A tryptophan near the end of the target chain offers a broad aromatic surface, with an asparagine just before it and an isoleucine one helical turn beyond. The target is a bacterial four helix bundle protein, and the binder is a nanobody. All structures and outcomes here come from computation, and none from measurement.

Target sequence: MAIRSIHDLEVYRLAYSLAMKIFKCTTRFPKDEIYSLTDQIRRSSRSVAINIREGYAKRRYENVFIRHLNDAFGSAEETRGWLSFALDCGYLDKDFCAHLDQEYDQLNAKFYRLMNNWKSIDA

Starting nanobody: QLQLVESGGGLVQAGGSMRLSCAASGTFDIGVMGWHRQAPGKQRELVAKIGDFVTKYDDSVKGRFTISRDNTKNTVYLQMNSLKVEDTAVYYCAAVLSYDLPLVYWGQGTQVTVSS

Co-folded model of the target and the binder:
């Protein structure tokens, strides 16, 4: 393996897949939400993947790479927040929402470990 | 139990080159590998590190040293060019596992001596 692509990165594939799940589950949200909850959750979920992609492209600059991973972490937490509203508004099945939330929690654990383990070797 | 084995150290004249190698035992998912060095009477300091995304070098070695990994990510190399007497130290391989607790694993060290 001489050349790595963004598609070889586990966190990117997970973030992209989750964003597509968010897209699909929001297609049936009430039309009143098109420019509010639906728009916001679609933006935040896609931003997770896009931040990873930007960080990868700029990875020769350590601080830029870390900043983008941290932004991806934040966008995933934002998406979990929107999922909570979608659940409480009655837009999503409880078990389905819990699975998505768990997947974002696991993804954020991966972001945390990547960032922390990169820095810990400096000890 | 991850174990790291360094090789490639020794004596070299100033201006010369040397390549260090570090192999990890077992089948661990290693996220970050790197090299530290400790000169006599000094604290250990990071020389270079390499992960899946990025590499980083201490300013004192930029342009002279190159860190790389093999395709298995279990072996890390340090190519040291234009060596200076100030590079004399024990060089330690370090590793941190992917997605696990941030425990740093250390090799036993290899002596690099640069003579003028």
């Amino acid at each position: 393996m001489a050349i790595r692509s963004i598609h070889d990165l586990e966190v990117y594939r997970l973030a992209y897949s989750l964003a597509m799940k968010i897209f699909k589950c929001t297609t049936r949200f009430p039309k009143d939400e098109i420019y509010s909850l639906t728009d916001q959750i679609r933006r935040s979920s896609r931003s997770v993947a896009i931040n990873i992609r930007e960080g990868y492209a700029k990875r020769r600059y350590e601080n830029v790479f870390i900043r983008h991973l941290n932004d991806a972490f934040g966008s995933a937490e934002e998406t979990r927040g929107w999922l909570s509203f979608a659940l409480d508004c009655g837009y999503l099945d409880k078990d389905f929402c819990a699975h998505l939330d768990q997947e974002y929690d696991q993804l954020n654990a991966k972001f945390y470990r990547l960032m922390n383990n990169w820095k810990s070797i400096d000890a | 139990q991850l174990q790291l084995v360094e090789s490639g150290g020794g004596l070299v004249q100033a201006g010369g080159s040397m390549r260090l190698s570090c192999a990890a035992s077992g089948t661990f998912d290693i996220g970050v590998m790197g090299w530290h060095r400790q000169a006599p009477g000094k604290q250990r300091e990071l020389v270079a590190k390499i992960g899946d995304f990025v590499t980083k070098y201490d300013d004192s070695v930029k342009g002279r040293f190159t860190i790389s990994r093999d395709n298995t990510k279990n072996t890390v190399y340090l190519q040291m060019n234009s060596l200076k007497v100030e590079d004399t130290a024990v060089y330690y391989c370090a590793a941190v596992l992917s997605y696990d607790l941030p425990l740093v694993y250390w090799g036993q060290g290899t002596q690099v001596t640069v003579s003028s």

Numbering runs sequentially along each chain and follows no antibody scheme. The tryptophan is target W118, and its neighbors are N117 and I121. In the starting model, binder V32 and K49 rest against target W118 and I121, CDR3 runs past target N117, and binder F53 occupies a patch formed by target L9, Y56, F65 and L114. Each candidate mutates the parent sequence, meaning the best binder so far, and is compared with it.

Predicted binding verdict for K56F+L101H: worsened. In the parent, K56 of CDR2 forms a salt bridge with target E62, while L101 of CDR3 only grazes target R113 and N117. The candidate has no reliable pose. Phenylalanine cannot pair with a carboxylate, which may explain the decline, though the histidine could contribute.

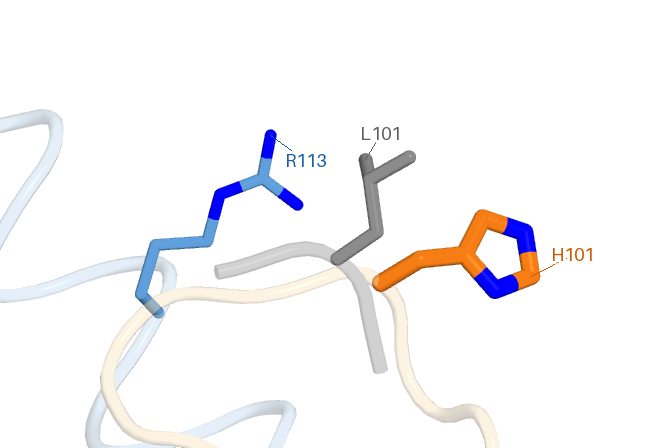
L101H overlaid on the parent pose near target R113, with the old side chain gray, the new one orange and target residues blue. Only one of the repeated predictions is pictured each time, with dashes for its possible hydrogen bonds; some don't hold up in repeat predictions, and the text doesn't count them.

Introducing V32S+F53V+D100A sharply lowers the binder's predicted affinity. V32 in CDR1 and F53 in CDR2 both cover nonpolar target surface in the parent, and D100 in CDR3 bonds to target N117 through its backbone. No dependable complex emerges. A polar serine and a short valine probably leave too much of that surface uncovered.

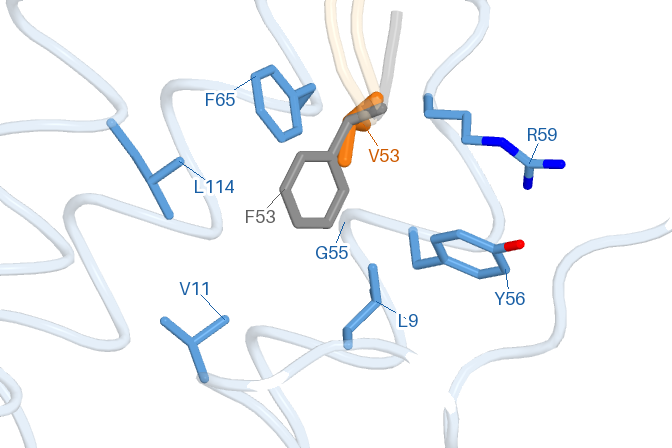
F53V overlaid on the parent pose among target L9, Y56, F65 and L114.

K56H+V96Y greatly weakens modelled binding. Histidine is shorter than lysine and mostly neutral, making it a poor partner for target E62. V96 in CDR3 fits against target N117 and I121, where a tyrosine ring may lack room. The new contacts are uncertain, and either mutation could be responsible.

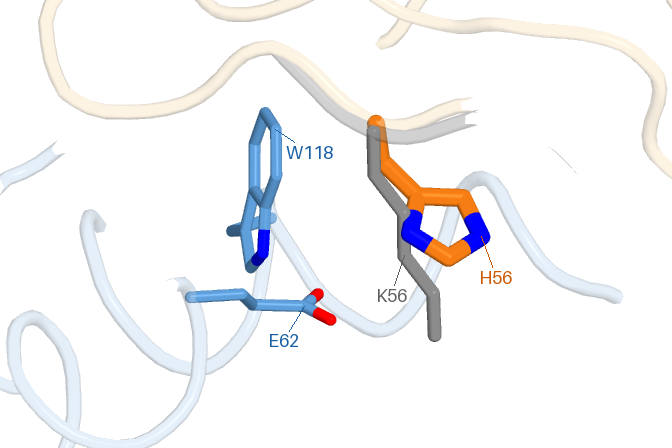
K56H overlaid on the parent pose beside target E62 and W118.

The V96R+D100S change seems to hurt badly in the prediction. Arginine puts a long, charged chain where valine meets the hydrocarbon of target I121, and the binder finds no convincing placement. Serine could in principle keep the backbone bond from position 100 to target N117, so arginine is the likelier suspect.

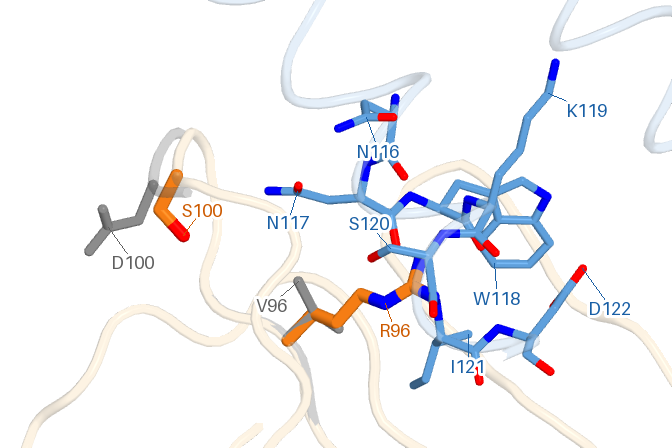
V96R+D100S overlaid on the parent pose along target N116 through D122.

Computed for G31S+P102N: tighter binding to the target. G31 in CDR1 has no consistent partner, whereas serine rests against target N117. P102 in CDR3 merely skims the same helix, whereas asparagine hydrogen bonds to target N116. Small polar groups plausibly suit these two target amides, although their contributions cannot be separated.

Nearby, binder V32 gains contact with target N117, binder V96 with target S120, and binder L101 with target Y112, while binder Y99 leaves target K110 and L114. Both mutations enter the parent sequence.

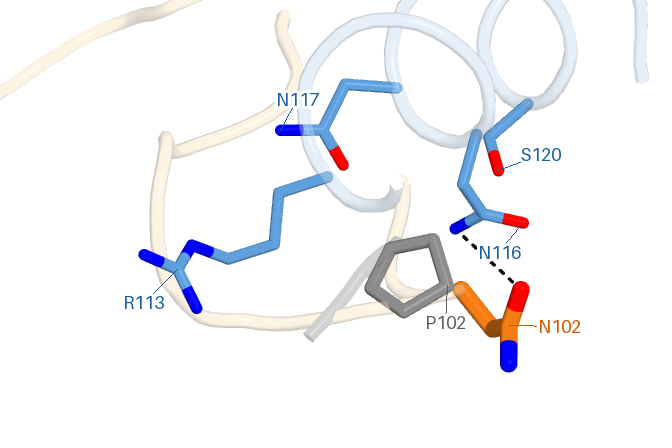
P102N with target R113, N116, N117 and S120.

For S31L+T55V, the predicted verdict is much worse binding. Leucine replaces the serine lying against target N117, and valine removes the hydroxyl from CDR2 residue T55, which scarcely reaches target W118. With no trustworthy pose to inspect, crowding at position 31 is only a reasonable guess.

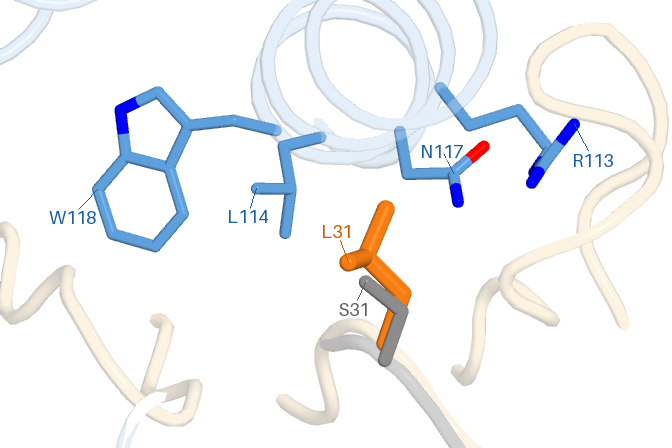
S31L overlaid on the parent pose near target R113, L114, N117 and W118.

Introducing V32D+V54W lowers the expected affinity steeply. Both valines touch target W118 in the parent, and V54 in CDR2 also meets target R59 and F65. The candidate cannot be placed with confidence. Burying an aspartate against nonpolar groups is generally costly, and tryptophan may be too large for position 54.

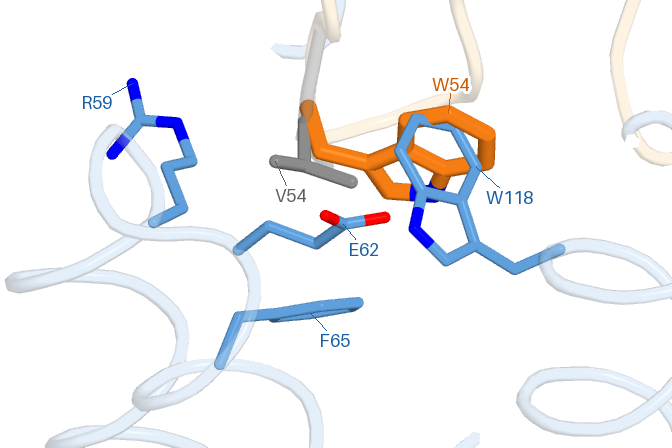
V54W overlaid on the parent pose among target R59, E62, F65 and W118.

F53M+S98E severely weakens predicted binding. In this parent, F53 lies against target L9 and Y56, and the backbone of S98 in CDR3 bonds to target N117. The mutant's arrangement is unresolved. Methionine is hydrophobic but lacks a flat, rigid ring, so shape may matter here, although the added charge at position 98 is another possible cause.

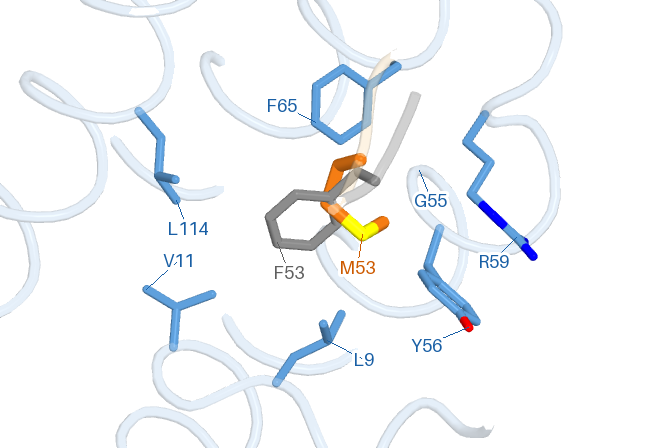
F53M overlaid on the parent pose among target L9, Y56, R59 and F65.

The I50L+Y99N change appears to do heavy damage to modelled binding. I50 in CDR2 only brushes target W118, and Y99 in CDR3 leans on target R113. No clear pose results, and these modest contacts do not readily explain so large a loss.

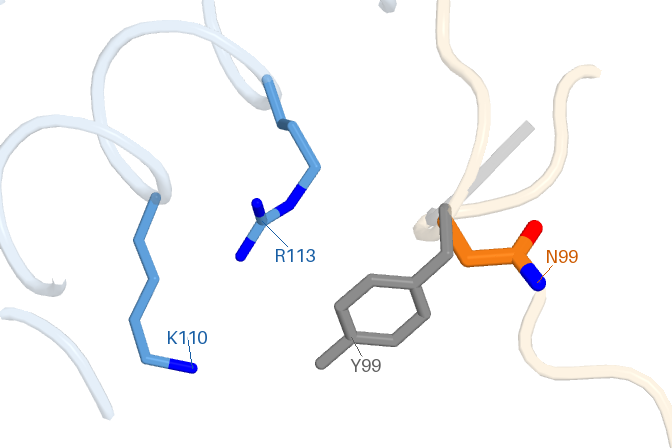
Y99N overlaid on the parent pose near target K110 and R113.

Computed for D52Y+V96S: far weaker binding to the target. Binder D52 in CDR2 has no stable contact in the parent, but V96 sits against target N117, S120 and I121. The candidate's docking is uncertain. Serine probably gives up useful nonpolar packing, and the bulky tyrosine may add problems of its own.

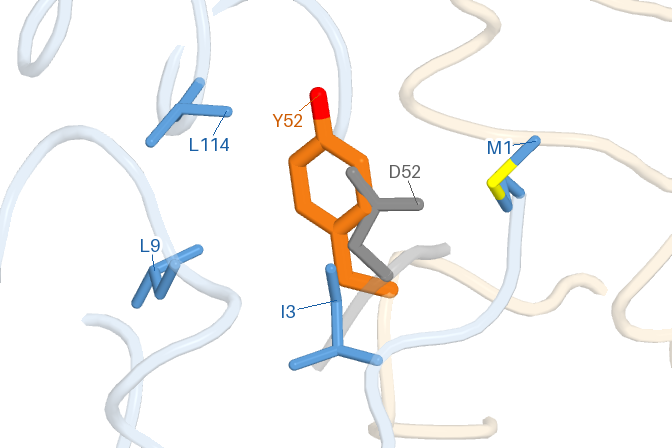
D52Y with target M1, I3, L9 and L114.

Predicted binding verdict for V54G+T55I+Y99R: improved. Glycine surrenders most of valine's contact with target R59, F65 and W118, position 55 stays at the fringe of target W118, and arginine loses tyrosine's contact with target R113 without finding a steady replacement.

The mutated residues thus offer no direct explanation, so look at their neighbors. Binder D52 gains a salt bridge with target R4, and binder F53 reaches target I52 and L69 while losing its backbone bond to target R59. Glycine may let CDR2 settle differently, but its effect is not isolated. All three mutations are carried forward.

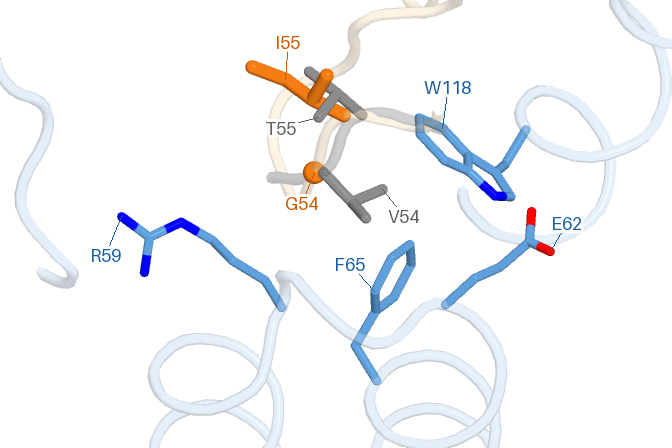
V54G+T55I with target R59, E62, F65 and W118.

Introducing M33V+F53Q+G54Y greatly lowers the computed affinity. Position 33 in CDR1 loses its faint contact with target I121, and the binder adopts a different pose. Q53 leaves the hydrophobic patch for target K21, K24 and F96, while Y54 meets target D93, D95 and F96. Both form hydrogen bonds there, so new contacts alone are no sign of progress. Glutamine and tyrosine probably fit the original site poorly.

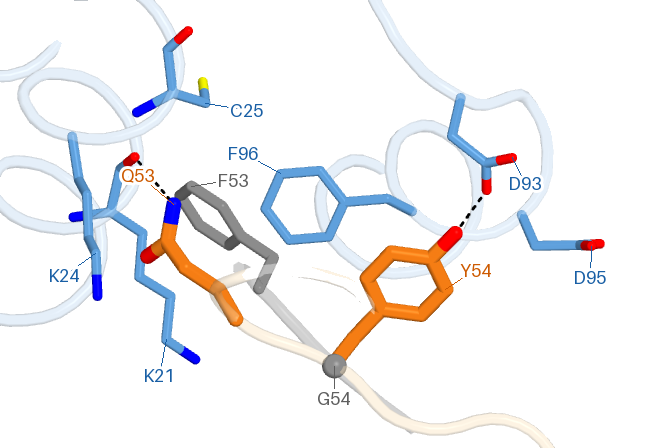
F53Q+G54Y near target K21, K24, D93, D95 and F96, with the parent overlaid on the new pose.

V32I+M33V+K49F is predicted to weaken binding drastically. In the parent, K49 of CDR2 forms salt bridges with target E62 and D122 and a hydrogen bond to the backbone of target W118. Phenylalanine can make none of these. That is the most obvious cost, but no firm pose is available, and the larger isoleucine beside target W118 or the change at position 33 may also count.

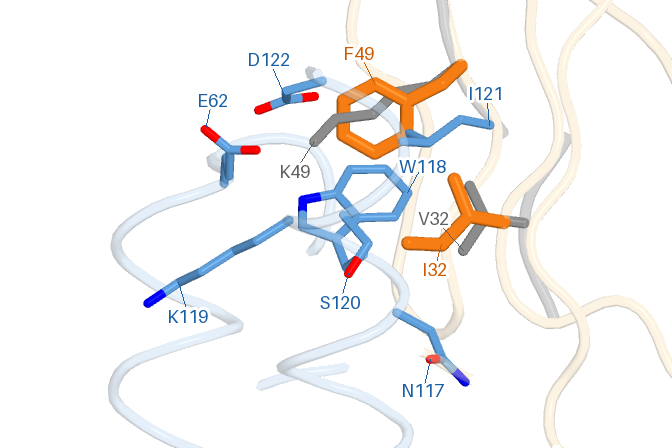
V32I+K49F overlaid on the parent pose near target E62, W118, I121 and D122.

The G34R+S98F+N102H change seems, by computation, to hurt greatly. G34 in CDR1 lies just within reach of target I121, where arginine may not fit. The other mutations replace residues that hydrogen bond to target N117 and N116. The model settles on no credible complex, leaving the blame undivided.

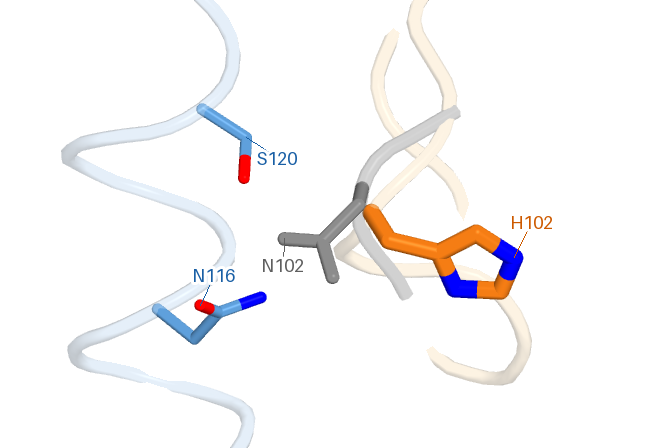
N102H overlaid on the parent pose beside target N116 and S120.

Computed for G54A+I55T: stronger binding to the target. Alanine restores packing against target R59, F65 and W118, while threonine, like isoleucine, hardly meets target W118. Binder S31 gains a hydrogen bond to target N117 as the backbone of binder L97 loses one. A methyl group may fill the space at position 54 without crowding it, though the return to threonine could also help. This candidate becomes the parent sequence.

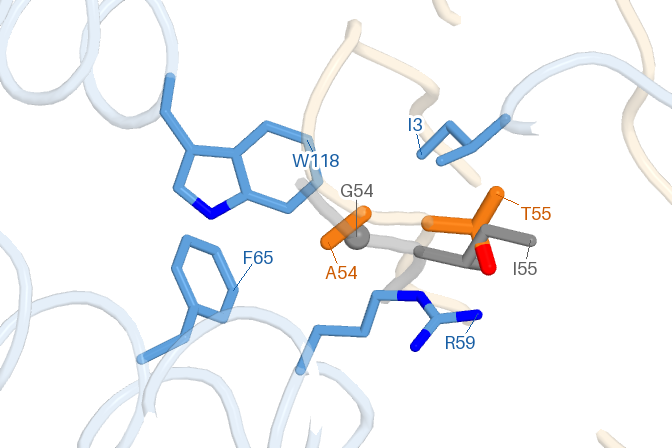
G54A+I55T with target I3, R59, F65 and W118.

For V32M+A54D, the modelled verdict is far worse binding. Two compact side chains touching target W118 give way to a longer one and a charged one, and the pose becomes unreliable. Although target R59 is nearby, aspartate may pay too much to shed water beside target F65 and W118. Methionine may also overfill position 32.

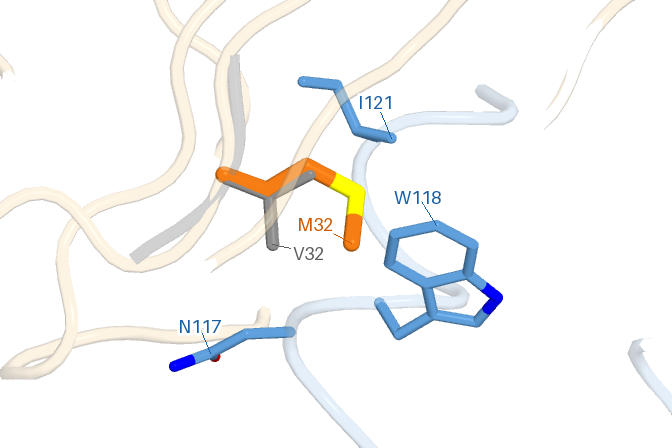
V32M overlaid on the parent pose against target N117, W118 and I121.

Introducing T55I+L101P lowers the binder's predicted affinity. Position 55 remains marginal to target W118. Proline keeps leucine's contact with target N116 and adds a backbone bond to target S120, but no longer reaches target Y112. Binder H36 also loses contact with target D122, and binder S98 its backbone bond to target N117. Proline's constrained ring may reshape CDR3, though a cost from isoleucine cannot be excluded.

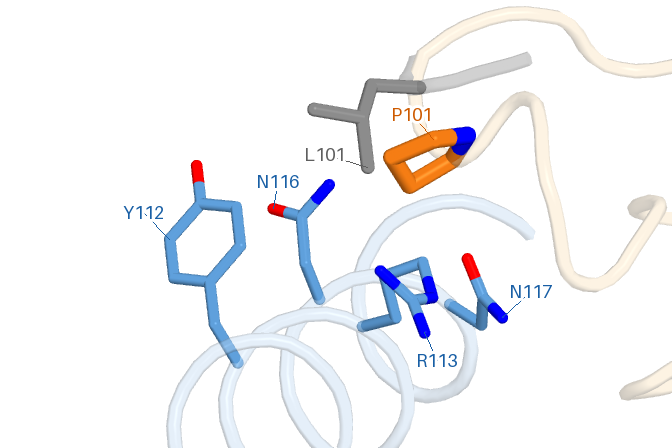
L101P with target Y112, R113, N116 and N117.

V96I+L97M+S98R has essentially no effect on predicted binding. Isoleucine still covers target N117 and I121, methionine stays peripheral, and the backbone bond from position 98 moves from target N117 to R113. Binder S31 loses its hold on target N117, and binder N102 its bond to target N116. In exchange, the backbones of binder D100 and N102 bond to target N117, and binder L46 meets target D122. Gains and losses appear to cancel, and the parent sequence is retained.

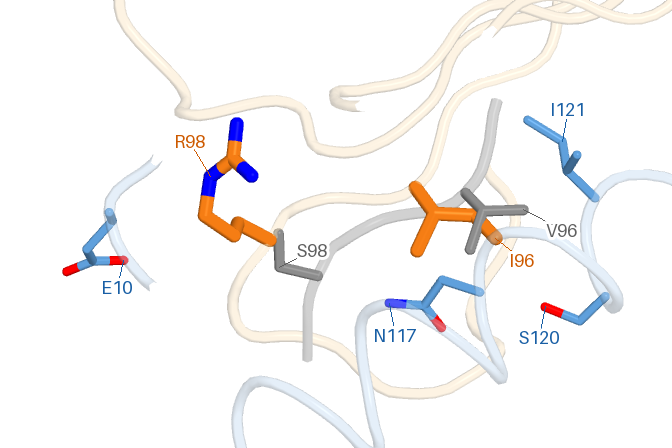
V96I+S98R with target E10, N117, S120 and I121.

The best design overall is the G54A+I55T candidate, which differs from the start by G31S+V54A+Y99R+P102N. Its predicted binding is far better than that of the starting nanobody, although the modelled interface is only moderately certain.

Final nanobody: QLQLVESGGGLVQAGGSMRLSCAASGTFDISVMGWHRQAPGKQRELVAKIGDFATKYDDSVKGRFTISRDNTKNTVYLQMNSLKVEDTAVYYCAAVLSRDLNLVYWGQGTQVTVSS

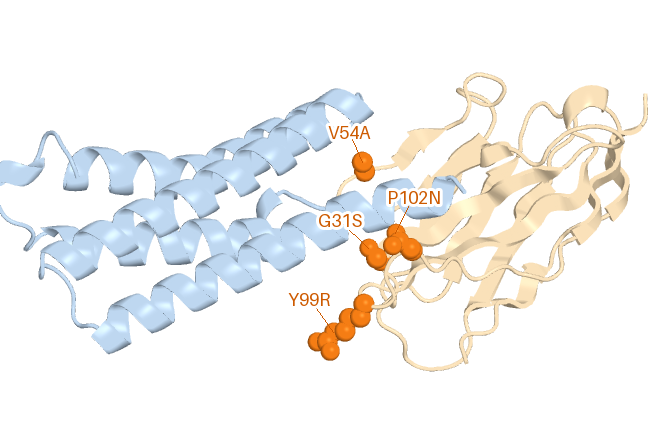
The whole final complex, with the target pale blue, the binder pale orange and the side chains that differ from the start as orange spheres.

The predictions favor a binder that surrounds target W118 and I121 with compact nonpolar side chains: valine at 32, a small residue such as alanine at 54, and valine or perhaps isoleucine at 96. They favor phenylalanine at binder position 53 for the patch lined by target L9, I52, Y56, F65 and L69. Around this core, binder K49 pairs with target E62 and D122, binder K56 also pairs with target E62, and framework H36 bonds to the backbone of target I121. Along the helix, binder S31 and N102 supply hydrogen bonds to target N117 and N116, and binder L101 reaches target Y112.

Because every candidate combines mutations, these preferences are inferences. On that footing, the predictions argue against losing the ring at binder position 53 or the lysines at 49 and 56, and against placing charged or much larger side chains at 32, 54 or 96. They favor a closely fitted nonpolar center with small hydrogen-bonding residues along its edge.